An arginine projects from one helix of the target, a TnsA endonuclease-like protein from Paracoccaceae, placing a positive charge beside a nonpolar patch of methionine and valine. A 63-residue minibinder of three helices is modelled against this site. Every structure and binding outcome here is a prediction, with no experimental affinity behind it.

Target sequence: MSVYTGPEYNPPKRSVAKRKVSVASTQHFCGQTVVPDGENGRIIVTESHLEFVWAIYLLTLPWVQTLEEQVLFMWVNDAGERVEKYFDFVIVTTDGRRIACEVKPVIRLESGRVVNELSQIAAQIGGTFDEVRLLTDEGLDAISRFNAETIYAMRGADAEADLAAEAVIGQLIGASTLADMTRCIGLGSRGMRALVRKIGKREITLCEHQRICGKSFVRKTGVSQ

Starting binder: SEEEEIRAKMEELKEALKEYVETGDEAVLEKVRYLIKELYLYASDEVEKAVNEAKKKIKEAEQ

Co-folded model of the target and the binder:
């Protein structure tokens, strides 16, 4: 699948400073994104579109520090055999917890096999992980999915617009619409795209659970009401 | 002006959609998807109508 990110956007290069590589073999790559890891970040690669959407969504959450992909865990099955489990993600939280995640569409859960296997694995995680979680297509509502995809689409940095957006955000008292803030920035659509990036970086937050648009109200993130 | 930018983006969407329907090029489809997301930020009735028509044509081309 080809990726288009906007007329003036060049995708980030692979980071060579640090690399945490899944040892899982895969024949398909369905998307790439950059996660926090040191100064330069780290490229992760997902094996399905559902995994990709969950990854970009999770990275918008304030309690998520980063993700690790394709994480190996050894467990003992019903037959007493040591077997490999590759988790699709491990969420590393800001308070240091590690949540191992398996991503599956709900239709793949109908037999009960996946849930039964994950229950057995969860009983064996000990201190390696704090939790095992199953992420499904039904677990990600349409608004959250739309917003994550919008933030991802607007990810291309624009130094002038991003700096101008930062200045307007710095003067923000209470809530304002994205359209009004875009006018204050004075760079047209570049300003709007910069504000969407600031939502993704959690510098501003939507006041309501709604699709991101010019009518959406935002406030500074972390400002108590 | 913002209205001129929106109109230009809508025209760009129409052109990209035509190209996708004619070629099936996945890079063009991703451009169409990007333009849809960007246009939705402006949240007008005209934009929503254009976006809905584009989504319908994409589904028809993918059958």
């Amino acid at each position: 699948m080809s990726v288009y990110t906007g007329p003036e956007y060049n995708p980030p290069k692979r980071s060579v400073a640090k690399r945490k590589v899944s040892v899982a073999s895969t024949q398909h790559f369905c998307g790439q994104t950059v996660v926090p890891d040191g100064e330069n970040g780290r490229i992760i690669v997902t094996e399905s579109h559902l995994e990709f959407v969950w990854a970009i969504y999770l990275l918008t959450l304030p309690w998520v520090q980063t993700l690790e992909e394709q994480v190996l865990f050894m467990w003992v099955n019903d037959a007493g055999e040591r077997v490999e489990k590759y988790f699709d993600f491990v969420i590393v939280t800001t308070d240091g917890r590690r949540i191992a995640c398996e991503v599956k569409p709900v239709i793949r859960l109908e037999s009960g096999r996946v849930v039964n296997e994950l229950s057995q694995i969860a009983a064996q995680i000990g201190g390696t992980f704090d939790e095992v979680r199953l992420l499904t297509d039904e677990g990600l509502d349409a608004i959250s999915r739309f917003n994550a995809e919008t933030i991802y689409a607007m990810r291309g940095a624009d130094a002038e617009a991003d700096l101008a957006a930062e200045a307007v955000i710095g003067q923000l008292i209470g809530a304002s619409t994205l359209a009004d803030m875009t006018r204050c920035i004075g760079l047209g659509s570049r300003g709007m795209r910069a504000l969407v990036r600031k939502i993704g970086k959690r510098e501003i937050t939507l006041c309501e659970h709604q699709r991101i648009c010019g009518k959406s109200f935002v406030r500074k993130t972390g400002v108590s009401q | 002006s913002e209205e001129e930018e929106i109109r230009a983006k809508m025209e760009e969407l129409k052109e990209a959609l035509k190209e996708y329907v004619e070629t099936g090029d996945e890079a063009v489809l991703e451009k169409v998807r990007y333009l849809i997301k960007e246009l939705y930020l402006y949240a007008s009735d005209e934009v929503e109508k254009a976006v809905n028509e584009a989504k319908k044509k994409i589904k028809e081309a993918e059958q």

The binder initially presents its second helix. Its Y34 lies against the target's Y4, G6, P7, A153 and M154, while its K37 and E38 form salt bridges with the target's E149 and R193, respectively. Its Y40 and L41 make further contacts at the end of that helix. Each round modifies the parent sequence, meaning the best design so far.

The first round makes K31Y, and the call for predicted binding is flat. The binder's K31, on the second helix, rests against the target's Y4. The tyrosine finds no lasting partner and the binder shifts, suggesting that the lysine's contact is dispensable. The parent sequence is unchanged.

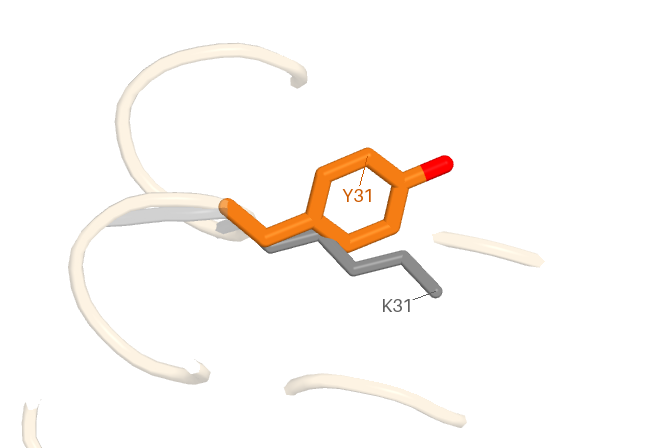
K31Y, with the old binder laid onto the new pose and no target residue near enough to draw; close-ups show old side chains in gray, new ones in orange and target residues in blue. Throughout, dashed lines are the polar contacts of just the one model drawn; the description keeps to bonds found in a majority of the models.

Predicted binding with L41V worsens. The binder's L41 nestles against the target's M192, V196 and I212, and its backbone hydrogen-bonds to that of the target's G214. Valine yields no reliable model of the complex, perhaps because a shorter side chain, branched next to the backbone, fills this nonpolar patch poorly. Leucine stays.

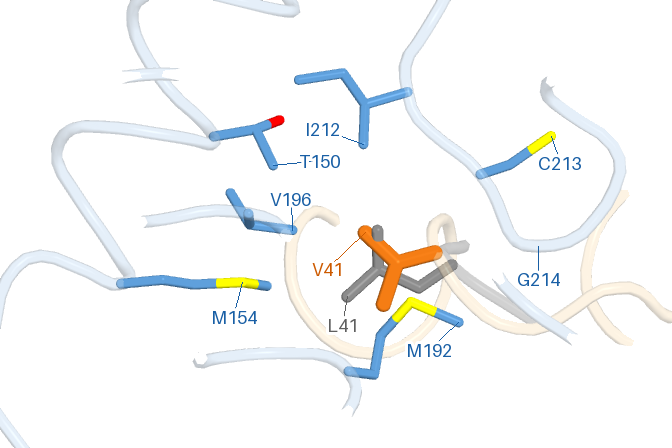
L41V beside the target's M192, V196, I212 and G214.

With E30F in place, the target is predicted to be engaged less well than by the parent sequence. The binder's E30, on the second helix, only grazes the target's Y4. Although phenylalanine could in principle stack on that ring, the variant has no dependable placement. So faint an original contact does little to explain the loss, and E30 remains.

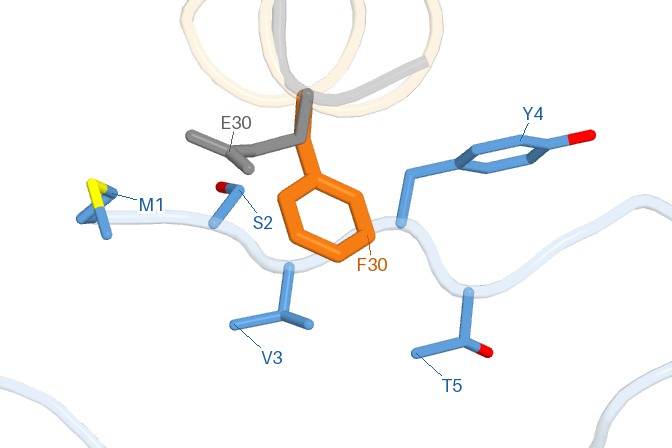
E30F laid onto the earlier pose, near the target's M1 through T5.

The modelled interface for L41Y is worse than that of the parent sequence. Leucine's fit against the target's M192, V196 and I212 gives way to an uncertain pose. A rigid ring tipped with a hydroxyl may be too large or too polar here, and the replacement is dropped.

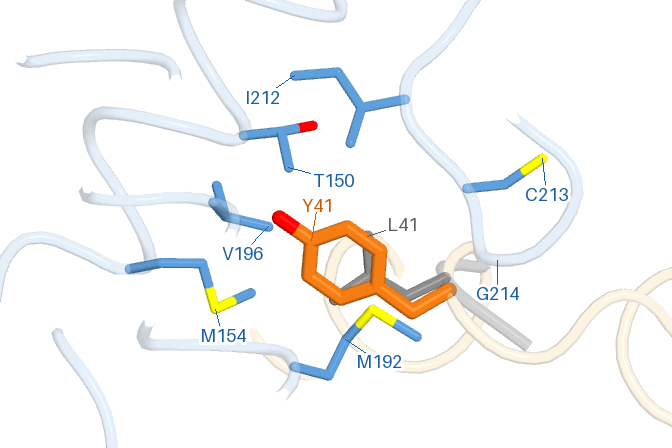
L41Y laid onto the earlier pose, among the target's M192, V196, I212 and G214.

Y40Q, applied to this binder, yields a far tighter predicted complex. The binder's Y40 touches the target's F146 and R211 and hydrogen-bonds to the latter, whereas glutamine keeps only the F146 contact. Losing contacts does not itself explain a gain, but a slimmer, flexible side chain may let the neighbouring L41 seat more comfortably. Y40Q enters the parent sequence.

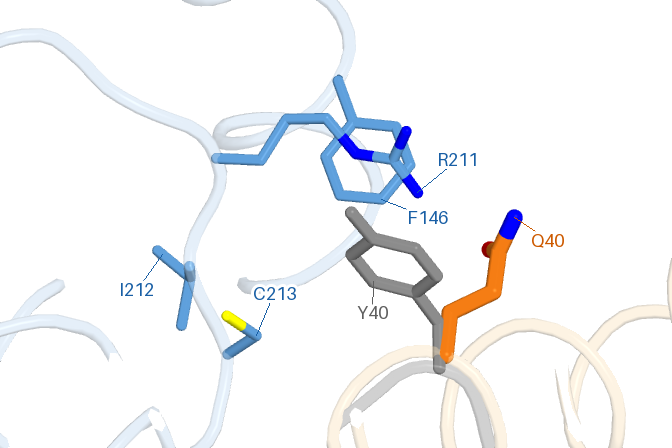
Y40Q with the target's F146, R211, I212 and C213.

The next round combines E5K+E30L+Y34M, and predicted binding is sharply down. In the parent sequence, E5 on the first helix hydrogen-bonds to the backbone of the target's S189, E30 brushes the target's M1, S2 and Y4, and Y34 lies on the target's Y4, G6, A153 and M154. The variant cannot be placed with confidence. Reversing a charge or removing a ring could each be costly, but no single replacement can be blamed, and all are discarded.

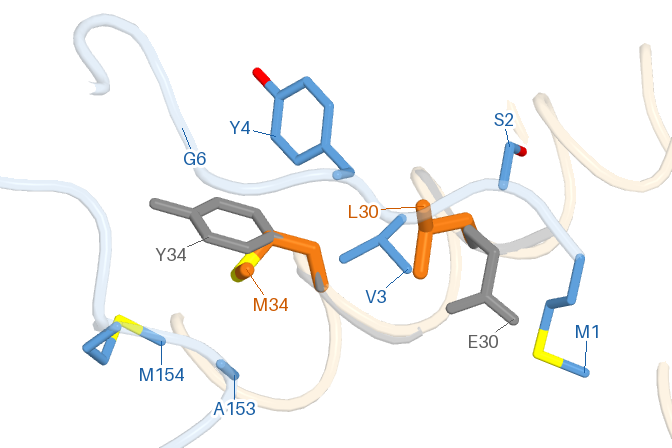
Y34M and E30L laid onto the earlier pose, near the target's M1, S2, Y4, G6, A153 and M154.

Computed binding with I36L weakens. Neither side chain at this position on the binder's second helix holds a contact with the target, so the interface offers no direct explanation. The altered branching may disturb the binder's own packing, and isoleucine is retained.

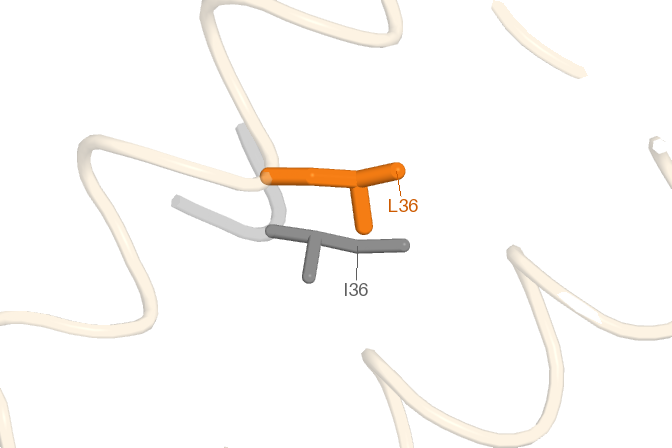
I36L, with no target residue near enough to draw.

With R33V in place, the binder is expected to hold the target less well than the parent sequence does. Neither arginine nor valine at this second-helix position touches the target consistently, although the pose moves. The contacts leave the decline unexplained, and the parent sequence stands.

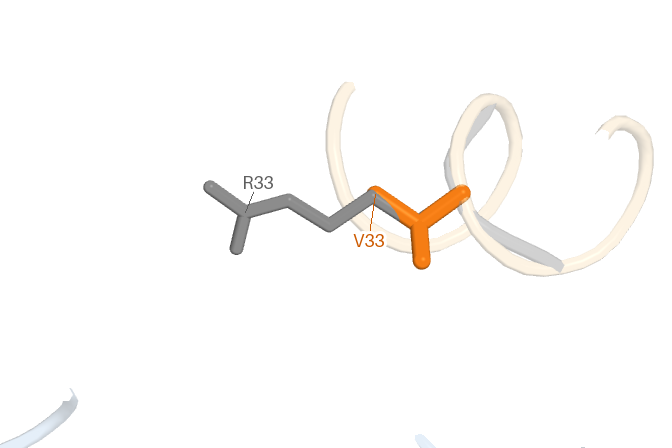
R33V, with the old binder laid onto the new pose and no target residue near enough to draw.

The predicted interface for E15K is about equal to that of the parent sequence. This position on the binder's first helix has no persistent target contact with either charge, which may be why it tolerates the reversal. The binder's E5 gains a hydrogen bond to the target's S189 without evident benefit, and E15K is not kept.

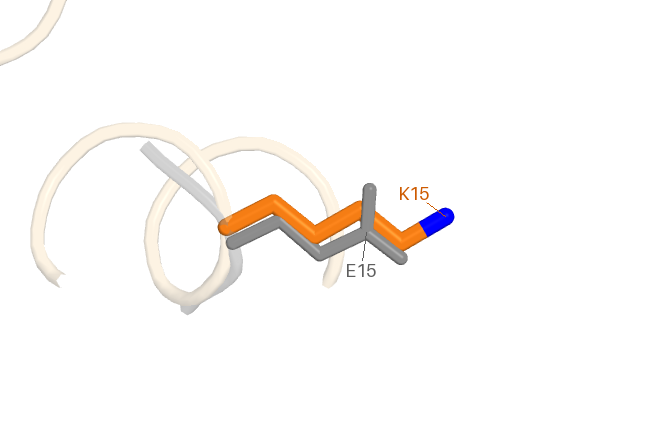
E15K, with no target residue near enough to draw.

L41I, applied to the parent sequence, yields a far looser predicted complex. Isoleucine matches leucine in size and nonpolar character, yet no credible pose replaces the one that sets L41 against the target's M192, V196 and I212. Like valine, it branches close to the backbone, which points to shape as the requirement and might also affect the backbone bond to the target's G214. Leucine is kept.

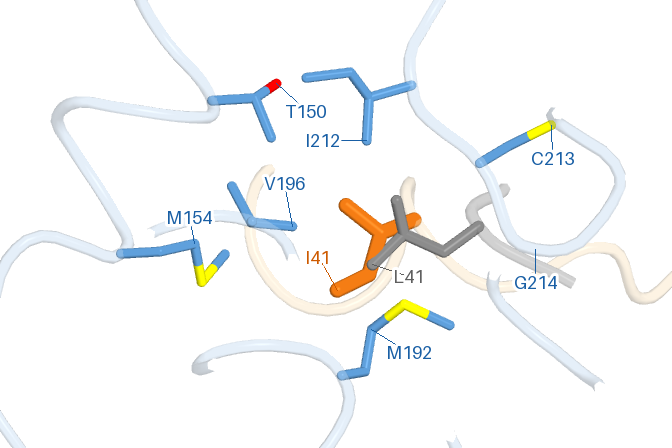
L41I beside the target's M192, V196, I212 and G214.

L41Y returns, now alongside Q40, and the call for predicted binding is steeply down. Again no reliable pose takes the place of leucine's nonpolar contacts and backbone hydrogen bond. The smaller neighbour apparently does not make the ring acceptable, so the parent sequence holds.

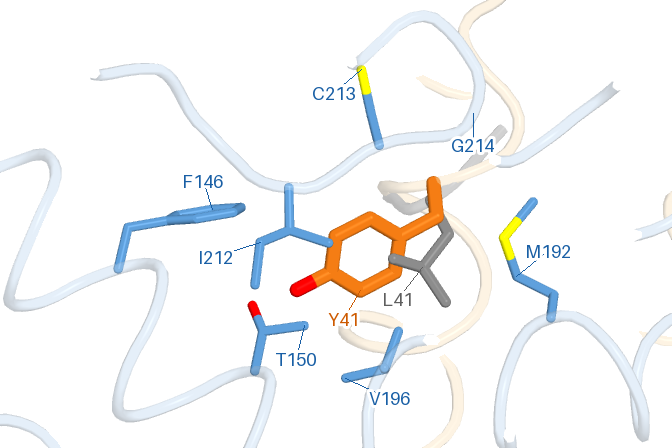
L41Y laid onto the earlier pose, among the target's F146, M192, V196, I212 and G214.

Predicted binding with R33V+Y34F+A61K improves. The binder shifts, and its V33 now meets the target's V35 and P36, a nonpolar loop surface suited to valine. Its F34, lacking the tyrosine hydroxyl, leaves the target's Y4, G6 and A153, keeps M154 and gains R193. Position 61, on the third helix, has no steady contact before or after. Elsewhere, the binder's E5 gains a hydrogen bond to the target's S189, and its E30 a salt bridge to the target's R155.

Since R33V alone fares worse, its new contacts seem to depend on the accompanying changes, though credit cannot be divided. All three join the parent sequence.

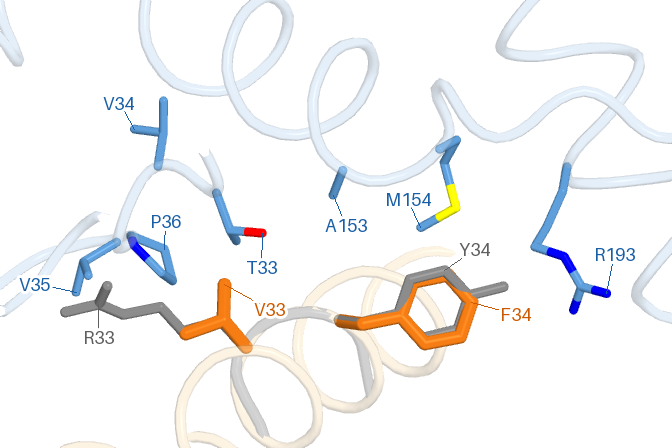
Y34F and R33V, with the old binder laid onto the new pose, near the target's V35, P36, M154 and R193.

With I58V in place, the target is predicted to be engaged about as well as by the parent sequence. In this comparison, neither residue on the binder's third helix maintains a target contact. Removing a methyl group shifts the pose with no clear advantage, and I58 stays.

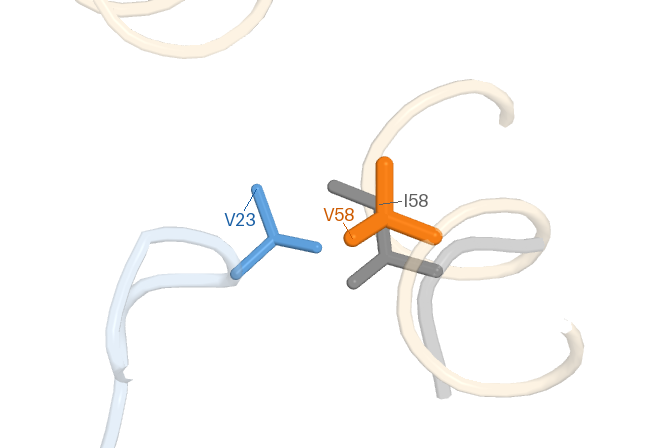
I58V near the target's V23.

The computed interface for L17A is better than that of the parent sequence. Neither leucine nor alanine on the binder's first helix has a lasting target contact, and the salt bridge from the binder's E30 to the target's R155 disappears. The contacts do not account for the gain, which might arise from an adjustment among the binder's helices. L17A is carried forward.

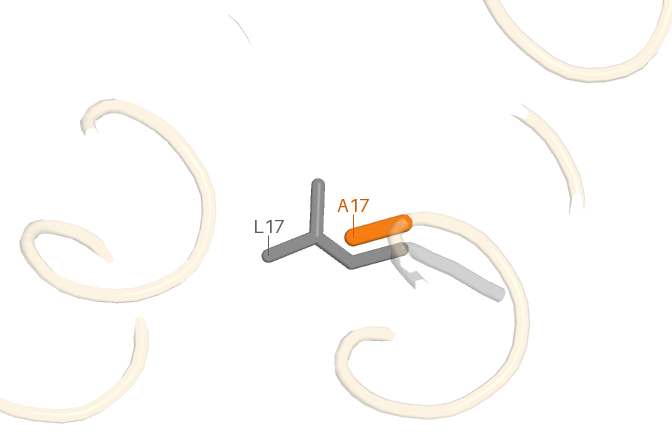
L17A, with no target residue near enough to draw.

V47A, applied to this binder, yields predicted binding equivalent to that of the parent sequence. Neither side chain at this third-helix position engages the target steadily. The binder's A43 gains contact with the target's C213 while its K59 loses a salt bridge to the target's D37, changes that may offset each other. V47 is retained.

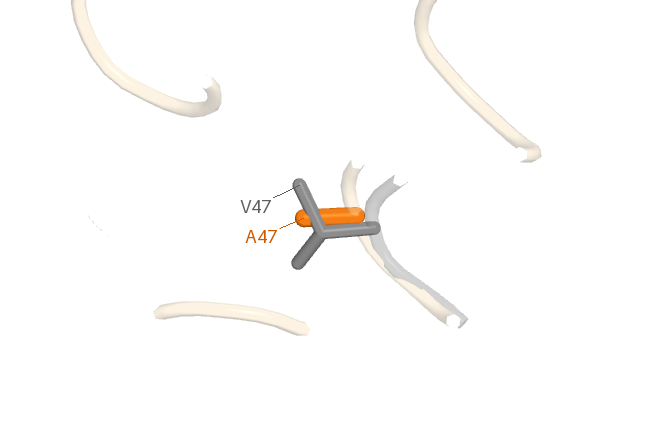
V47A, with no target residue near enough to draw.

The best design overall carries L17A+R33V+Y34F+Y40Q+A61K. It has a confidently modelled interface and is predicted to bind far better than the starting design.

Final binder: SEEEEIRAKMEELKEAAKEYVETGDEAVLEKVVFLIKELQLYASDEVEKAVNEAKKKIKEKEQ

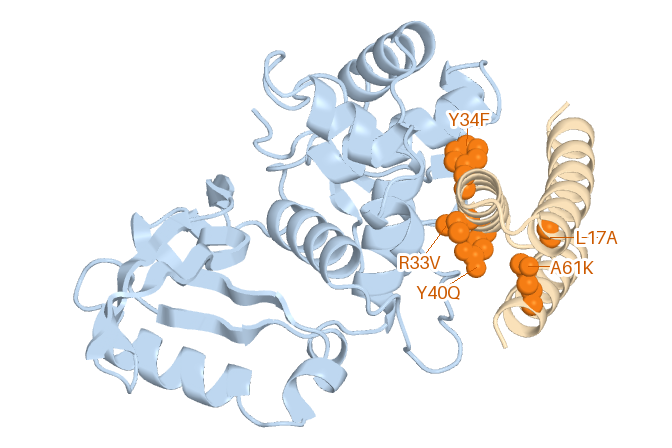
The final complex, with the target in pale blue, the binder in pale orange and side chains that differ from the start as orange spheres.

The predictions favor a binder built around leucine at position 41, packed against the target's M192, V196 and I212, with its backbone bonded to the target's G214. Beside it they prefer glutamine to tyrosine at position 40, against the target's F146. The binder's nonpolar V33, on the target's V35 and P36, and aromatic F34, on the target's M154 and R193, are supported only as a set with K61. Alanine is favored over leucine at binder position 17, apparently indirectly.

The final model also has contacts that are never tested alone. The binder's E38 and K59 form salt bridges with the target's R193 and D37, respectively, and its E5 and K37 hydrogen-bond to the target's S189 and T150. The binder's L29, Y42 and I58 add packing on the target's T33, M192 and V35, in that order.

The predictions argue against valine, isoleucine or tyrosine at binder position 41, and against E30F, I36L, R33V alone and E5K+E30L+Y34M. They favor a close fit of shape at the nonpolar patch, where even an isomer of leucine fares much worse.